The target is the NADPH-dependent FMN reductase-like domain-containing protein from Lactobacillales.

Target sequence: MKIAGIVGSLNSHSISRKVLMESKKYFSEDVELSEIEYSDLPLFNVDKEFPRPKSIERIMSEINASDGIVIVMPEYNLSMPGVLKNLLDWVSRPTVQGAPKPILDKPILVITTSAGVSGGMVPQEQIRSVLNYLGAHVLSQPRISFANIYNKLDGNGNLAFDETSATFYDATVKAFEVFVERFHK

Starting nanobody (VHH) binder, numbered sequentially along its chain: QVQLVESGGGSVQAGGSLRLSCVASGDTSSIEAVGWFRQAPGKEREGVAALIILIGVKYYADSVKGRFTVSLDNAKNTVYLQMNSLKPEDTALYYCAALAVPYDSSGYLIFKVYWGQGTQVTVSA

Here is the predicted structure of the unmutated complex.
Amino acid sequence: MKIAGIVGSLNSHSISRKVLMESKKYFSEDVELSEIEYSDLPLFNVDKEFPRPKSIERIMSEINASDGIVIVMPEYNLSMPGVLKNLLDWVSRPTVQGAPKPILDKPILVITTSAGVSGGMVPQEQIRSVLNYLGAHVLSQPRISFANIYNKLDGNGNLAFDETSATFYDATVKAFEVFVERFHK
Amino acid sequence: QVQLVESGGGSVQAGGSLRLSCVASGDTSSIEAVGWFRQAPGKEREGVAALIILIGVKYYADSVKGRFTVSLDNAKNTVYLQMNSLKPEDTALYYCAALAVPYDSSGYLIFKVYWGQGTQVTVSA
């Protein structure tokens, strides 16, 4: 099983990336998790959609090769981050070379973080609406999230989940593996 | 609000069995997962088992795999932890916790974890 990771923030000290990497502890040993880099993706503009940038060709190939996707994003202004929305706008476009649309029928786990108490539940519902429109299959429950995320960092800025967060995250990753298997052939 | 009440704790000899219950009341439709946690004196709380309500997926810590079983009775809003082949190191205060996505008073979805009061399990050698 090959799982692609998408991190909704691109800064070098992304907490969302640390949350994604934490999931490696919980996936079965035979699961390969790899992050899709997309910082080289230009802003989507229909006037510049063709010829396709090499960045989107790479990203679409990585998505297409995956059995499932884990998206981890912070809440920015009650919304998904702009860079993540830009990625979704690009991957929504049909390929011109007969390759299947990479996002269609893809099983997805959505994880949100927030500085405050909300856990990013507003952007979680927003991205679920977008992904559902694009024909992806998002794991419906649990809508896992990590509120007060700065309290889950140690003194060096590294992620240090308490046992509650770790247990429910582990259980959610297990549920996602089962979910991905339901979409295989 | 969600309220959780644990019961079924007690004393048992090593090799014995107990079944814990976690009864949920209040906004139970907001609950998406239930977990069992335990804390022995002088130790940190640890996760033991969890259940994803909708799809029935179960999680177990390595220390309890094959001995403990989590299950759900939807009609009673109750999650059970069946504990078999108990060992003295299973002695702890056991808590249930509910991962929930309720609406707040302003109508926004929020993420919360609710806790029960705990029930004591004591396993004698």

All structures and effects on binding described here are computational predictions, not measurements.

## Trial 1: A50P

The starting design is the first reference. In its CDR2, A50P replaces an alanine that only grazes target T167 and A171. Computed binding goes down sharply. The variant cannot be placed reliably on the target, so contacts offer no explanation, but proline lacks a backbone NH and may distort the strand leading into CDR2.

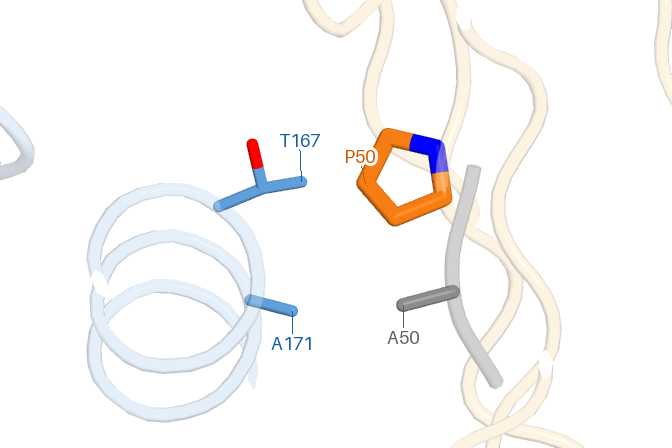
A50P beside target T167 and A171, with the old side chain in gray, the new one in orange and target residues in blue. Each close-up shows one of several predicted models, with close polar atoms joined by dashes; the discussion ignores those that don't recur across predictions.

## Trial 2: V34T and G35D

V34T and G35D change neighboring CDR1 residues, each in faint contact with target F168. The pair is predicted to be severely damaging, and no dependable bound structure emerges. Burying a charge beside a phenyl ring could be costly, although the effects of the two replacements cannot be separated.

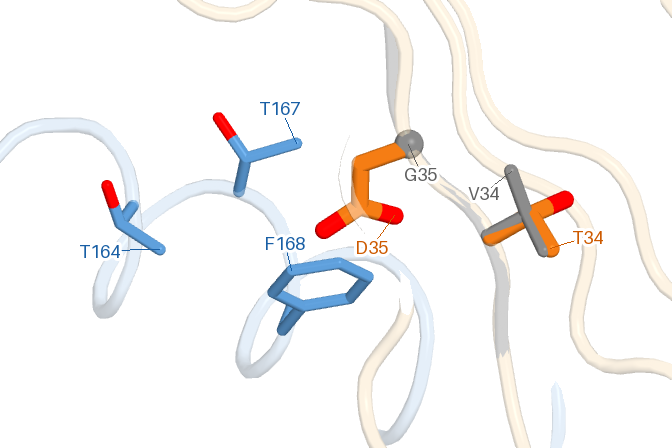
V34T and G35D, laid onto the reference pose near target T164, T167 and F168.

## Trial 3: V57R

V57R puts arginine in place of a CDR2 valine that rests against K174, A175 and V178 on a target helix. Computed binding falls steeply, and the binder's placement becomes uncertain. A positive charge probably suits neither the nonpolar patch nor the target lysine.

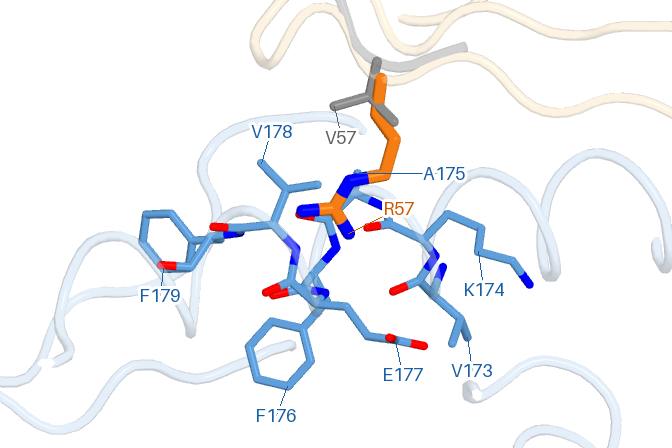
V57R, laid onto the reference pose beside target residues including K174, A175 and V178.

## Trial 4: G35S

G35S gives a small polar side chain to the CDR1 glycine that skims target F168. This replacement is predicted to be highly damaging. Serine packs against F168, showing that added contact need not help. Its hydroxyl may be shielded from water without gaining a hydrogen-bond partner.

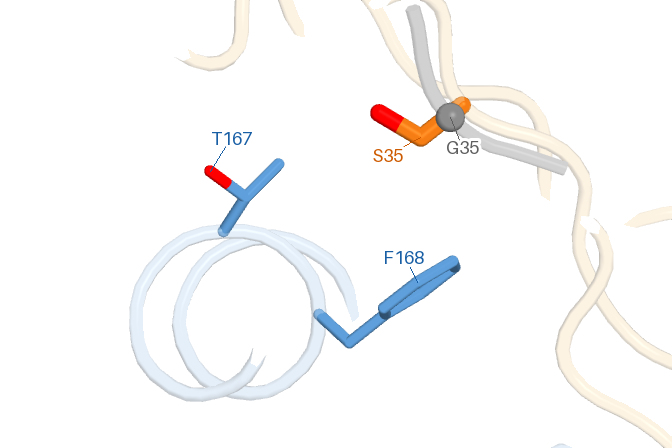
G35S with target T167 and F168.

## Trial 5: L109M

In CDR3, L109M exchanges a leucine lying against target E125 for methionine. Computed binding goes down. Methionine keeps that contact and also reaches target M121 and R143, so the contacts alone do not explain the loss. Holding a more flexible side chain still may cost more than it returns.

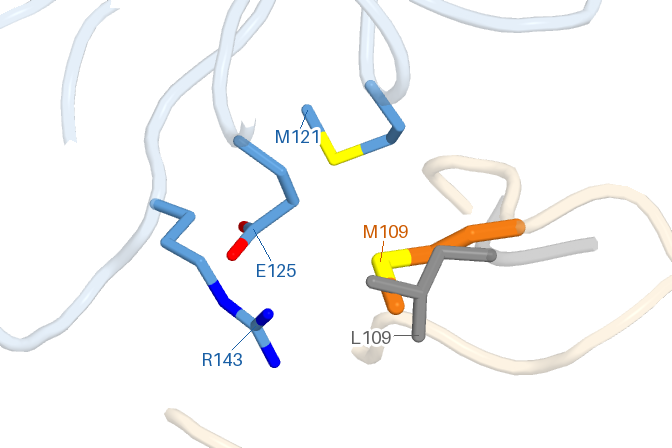
L109M among target M121, E125 and R143.

## Trial 6: V101S

V101S replaces a CDR3 valine nestled against target M121 and R143. The change is predicted to be damaging. Serine forms a hydrogen bond to R143 but gives up the packing against both residues. Because water competes for hydrogen bonds, the new one is probably worth less than the nonpolar contact it replaces.

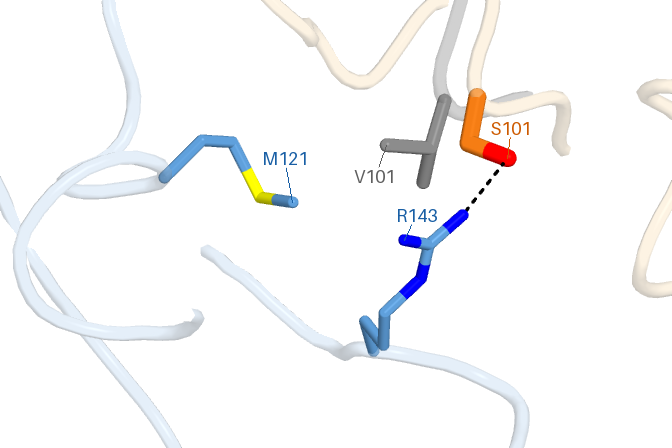
V101S next to target M121 and R143.

## Trial 7: G35K and I110V

G35K changes the CDR1 glycine near target F168, while I110V trims a CDR3 residue that brushes target S118 and M121. Computed binding is about the same, and the reference stays.

The binder shifts on the target. Its K35 forms a salt bridge with target D170, and its V110 has no lasting contact. Binder I52 gains target Q141 and A175, and binder I55 makes a backbone hydrogen bond to target R182. Meanwhile, binder E32, A33 and F37 lose packing against target P142, F168 and T164, respectively. The gains and losses plausibly cancel.

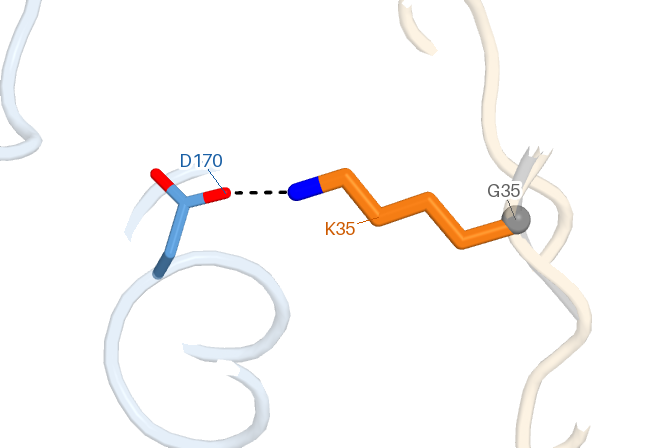
G35K and target D170, with the old binder laid onto the new pose.

## Trial 8: E32T

E32T removes a CDR1 glutamate that packs against target Q141 and P142 and holds target R143 through both a salt bridge and a hydrogen bond to its backbone. A large drop in computed binding follows, with no trustworthy model of the complex. Threonine is shorter and uncharged, so it probably cannot reproduce this hold on the target loop.

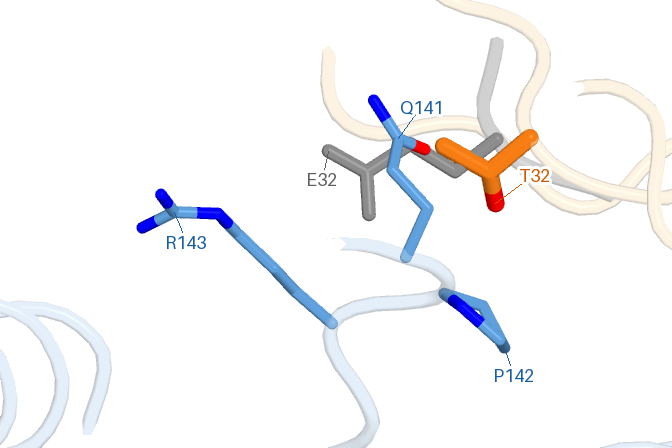
E32T beside target Q141, P142 and R143.

## Trial 9: F111Q

F111Q swaps a CDR3 phenylalanine, which leans on target M121 and S145, for glutamine. Computed binding goes up, and this variant becomes the reference.

Glutamine loses the M121 contact but still packs against S145 and now hydrogen bonds to its backbone. Binder L99 also gains contact with target P142. The likely lesson is that an available backbone group is better served by an amide than by an aromatic ring.

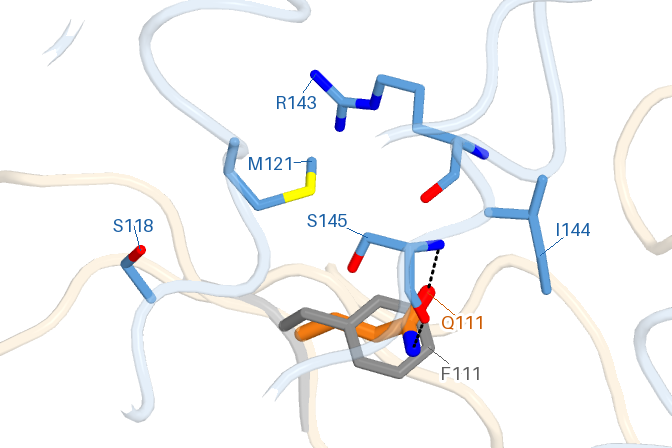
F111Q with target S118, M121, R143, I144 and S145.

## Trial 10: L109G

On the reference carrying F111Q, L109G deletes the CDR3 side chain that meets target E125. The replacement is predicted to be tolerated, with no clear gain, and is not kept. Glycine makes only glancing contact with target M121. Together with L109M, this suggests that the leucine contributes little and that more contact here is not rewarded.

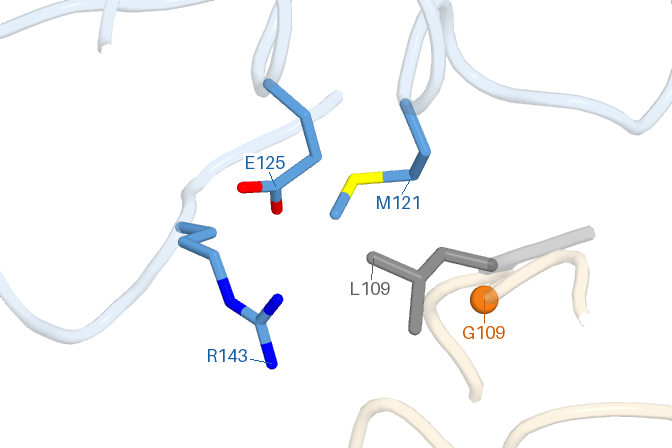
L109G near target M121, E125 and R143.

## Trial 11: Y108R

Y108R replaces a CDR3 tyrosine that sits against target V122 in the reference. It is predicted to be advantageous and joins F111Q in the new reference. Arginine makes no persistent contact with the target, so the contacts leave the gain unexplained. An effect on loop shape or longer-range electrostatics is possible.

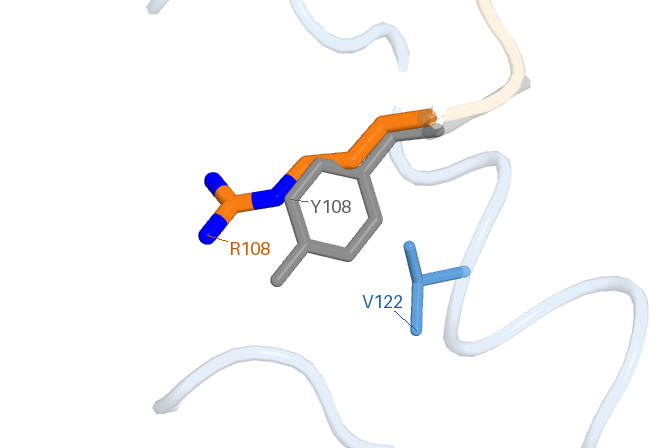
Y108R and target V122.

## Trial 12: K112E

K112E reverses the charge of a CDR3 residue that has no stable contact with the target. Computed binding holds roughly level, and the lysine is retained. Glutamate finds no partner on the target either, which probably explains why either charge is acceptable.

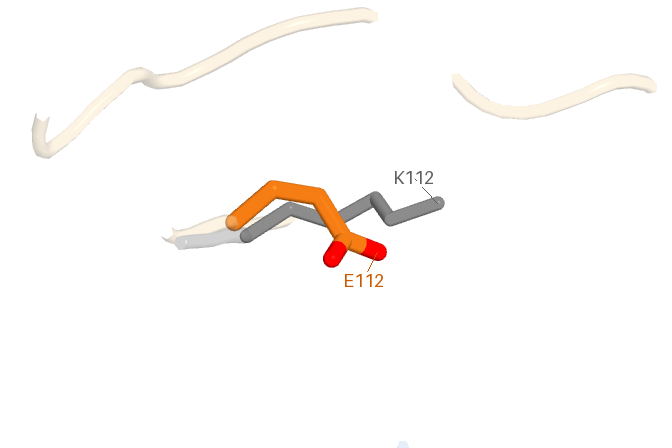
K112E, with no target residue close enough to be drawn.

## Trial 13: L54Q and V57F

L54Q and V57F both lie in CDR2. In the current reference, the leucine contacts target Q141 and the valine contacts target A175. Together the replacements raise computed binding, and both are carried forward.

Binder Q54 stays against Q141 and adds a backbone hydrogen bond to it, while binder F57 spreads across target K174, A175 and V178. Binder F37, I52 and Y59 also gain packing against target E163, Q141 and K174, respectively. A phenyl ring plausibly suits this helix surface better than the arginine tried earlier, but neither replacement is tested alone, so the credit belongs to the pair.

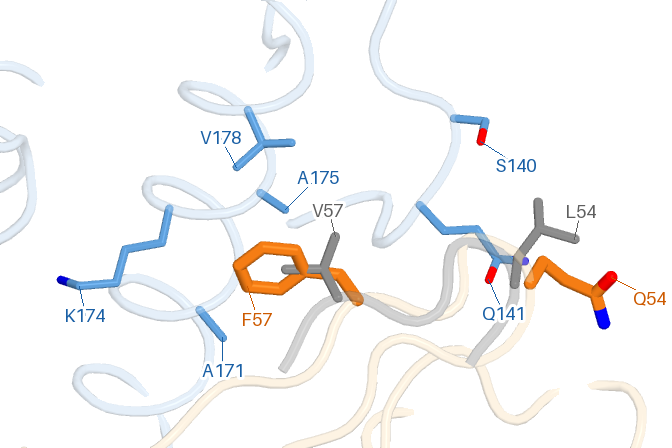
L54Q and V57F with target residues including Q141, K174, A175 and V178.

## Trial 14: Y59L

Y59L replaces a CDR2 tyrosine that lies along target T167, D170, A171 and K174 and hydrogen bonds to D170. Computed binding changes little, so the reference stands.

Leucine keeps the packing except at T167 and loses the hydrogen bond. Target E163 loses its bond to the backbone of binder G47 but gains packing and a salt bridge with binder R45, and binder I52 reaches target A171. These adjustments may compensate for the missing tyrosine.

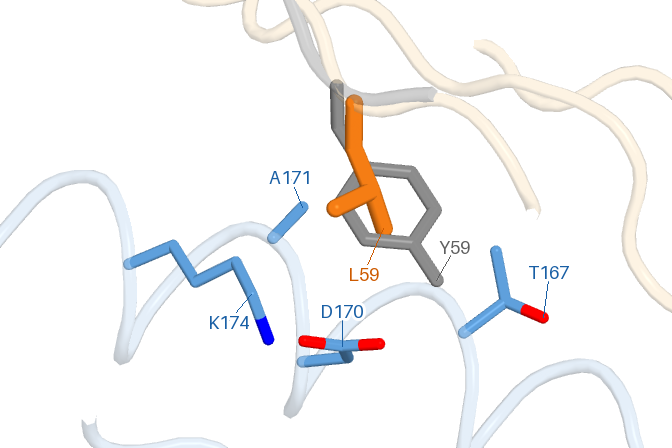
Y59L alongside target T167, D170, A171 and K174.

## Trial 15: Y59N and L99I

Y59N shortens the same tyrosine, the partner of target D170, while L99I reshapes a CDR3 leucine touching target P142 and F168. The combination is predicted to be tolerated without benefit and is not adopted.

Asparagine hydrogen bonds to D170 and touches target A171, and isoleucine keeps the leucine's partners. Target E163 again trades binder G47 for R45, while binder A50 and I52 gain target F168 and A171, respectively. Each replacement seems to preserve enough of the original chemistry.

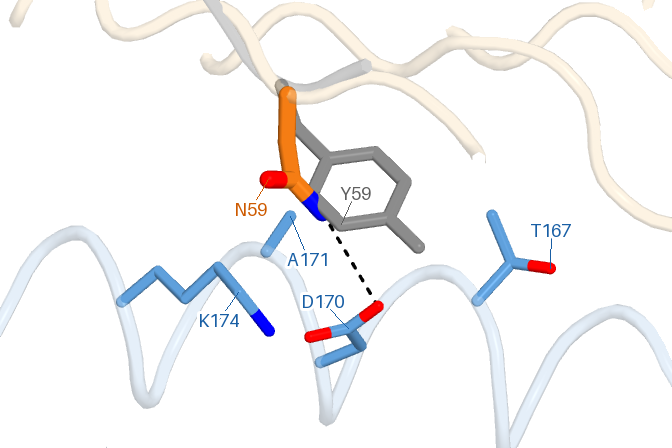
Y59N with target T167, D170, A171 and K174.

## Trial 16: G35L

G35L places a nonpolar side chain on the CDR1 glycine that lightly touches target F168. Computed binding declines.

Leucine packs against target T167 and F168, and binder I55 gains target Q141. However, binder A33 and F37 both lose F168, and binder E32 loses target P142. The leucine appears to crowd out existing contacts. Glycine may be useful for the room it leaves, since the only tolerated alternative, lysine, comes with a shifted pose and a salt bridge.

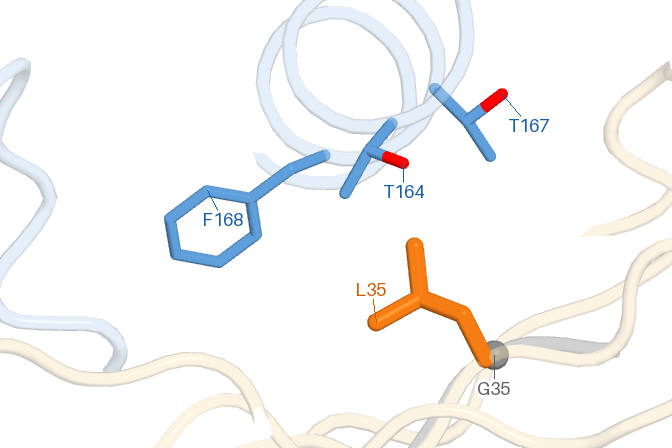
G35L beside target T164, T167 and F168.

## Trial 17: I52H and L99D

I52H changes a CDR2 isoleucine resting on target Q141 and P142, and L99D changes the CDR3 leucine that meets target P142 and F168. The pair is predicted to be strongly damaging, and the bound arrangement is left unresolved. Polar groups probably fit poorly against the proline and phenylalanine rings, though either replacement could be responsible.

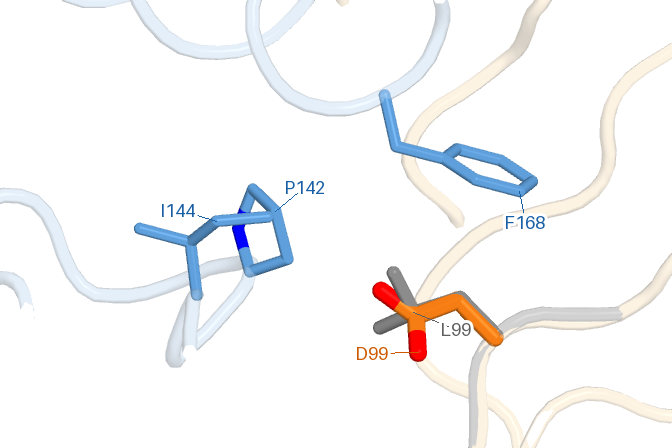
L99D, laid onto the reference pose near target P142, I144 and F168.

## The resulting design

The best design is the reference from trial 13, carrying L54Q, V57F, Y108R and F111Q. Its computed binding is far above that of the starting nanobody, and its interface is predicted with confidence.

Final sequence: QVQLVESGGGSVQAGGSLRLSCVASGDTSSIEAVGWFRQAPGKEREGVAALIIQIGFKYYADSVKGRFTVSLDNAKNTVYLQMNSLKPEDTALYYCAALAVPYDSSGRLIQKVYWGQGTQVTVSA

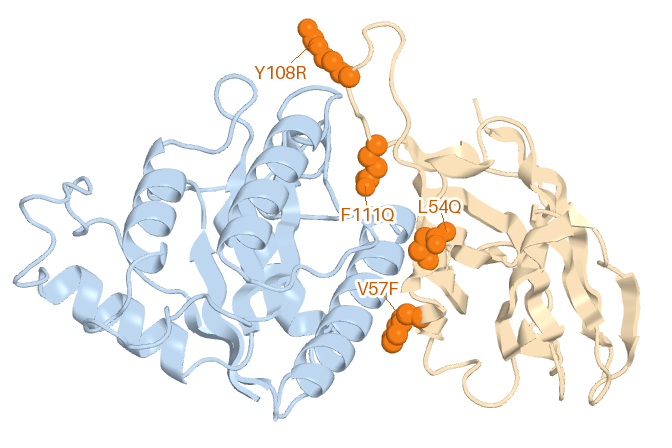
The final complex, with the target in pale blue, the binder in pale orange and side chains that differ from the start as orange spheres.

## What this target wants

The predictions favor a binder that engages both the target loop from Q141 to S145 and the helical surface from E163 to V178. Along the loop, they favor well-placed polar groups: binder E32 paired with target R143, and binder Q111, which in the final model hydrogen bonds to both the backbone and side chain of target S145. Beside these, nonpolar valine is preferred to serine at binder position 101.

Around target P142 and F168, the favored surface is nonpolar, supplied by binder A33, F37, I52 and leucine or isoleucine at 99, with glycine at 35 leaving space. Binder V113 and W115 cover target T164, although neither is varied. Farther along the helix, binder F57 is favored in combination with Q54. Arginine is preferred to tyrosine at binder position 108 for unclear reasons, while positions 59, 109 and 112 allow some variation.

In the binder, the predictions argue against proline at 50, arginine at 57, methionine at 109, serine or leucine at 35, and loss of the glutamate at 32. They also disfavor the pairs V34T with G35D and I52H with L99D, both of which put an aspartate at a position facing target F168.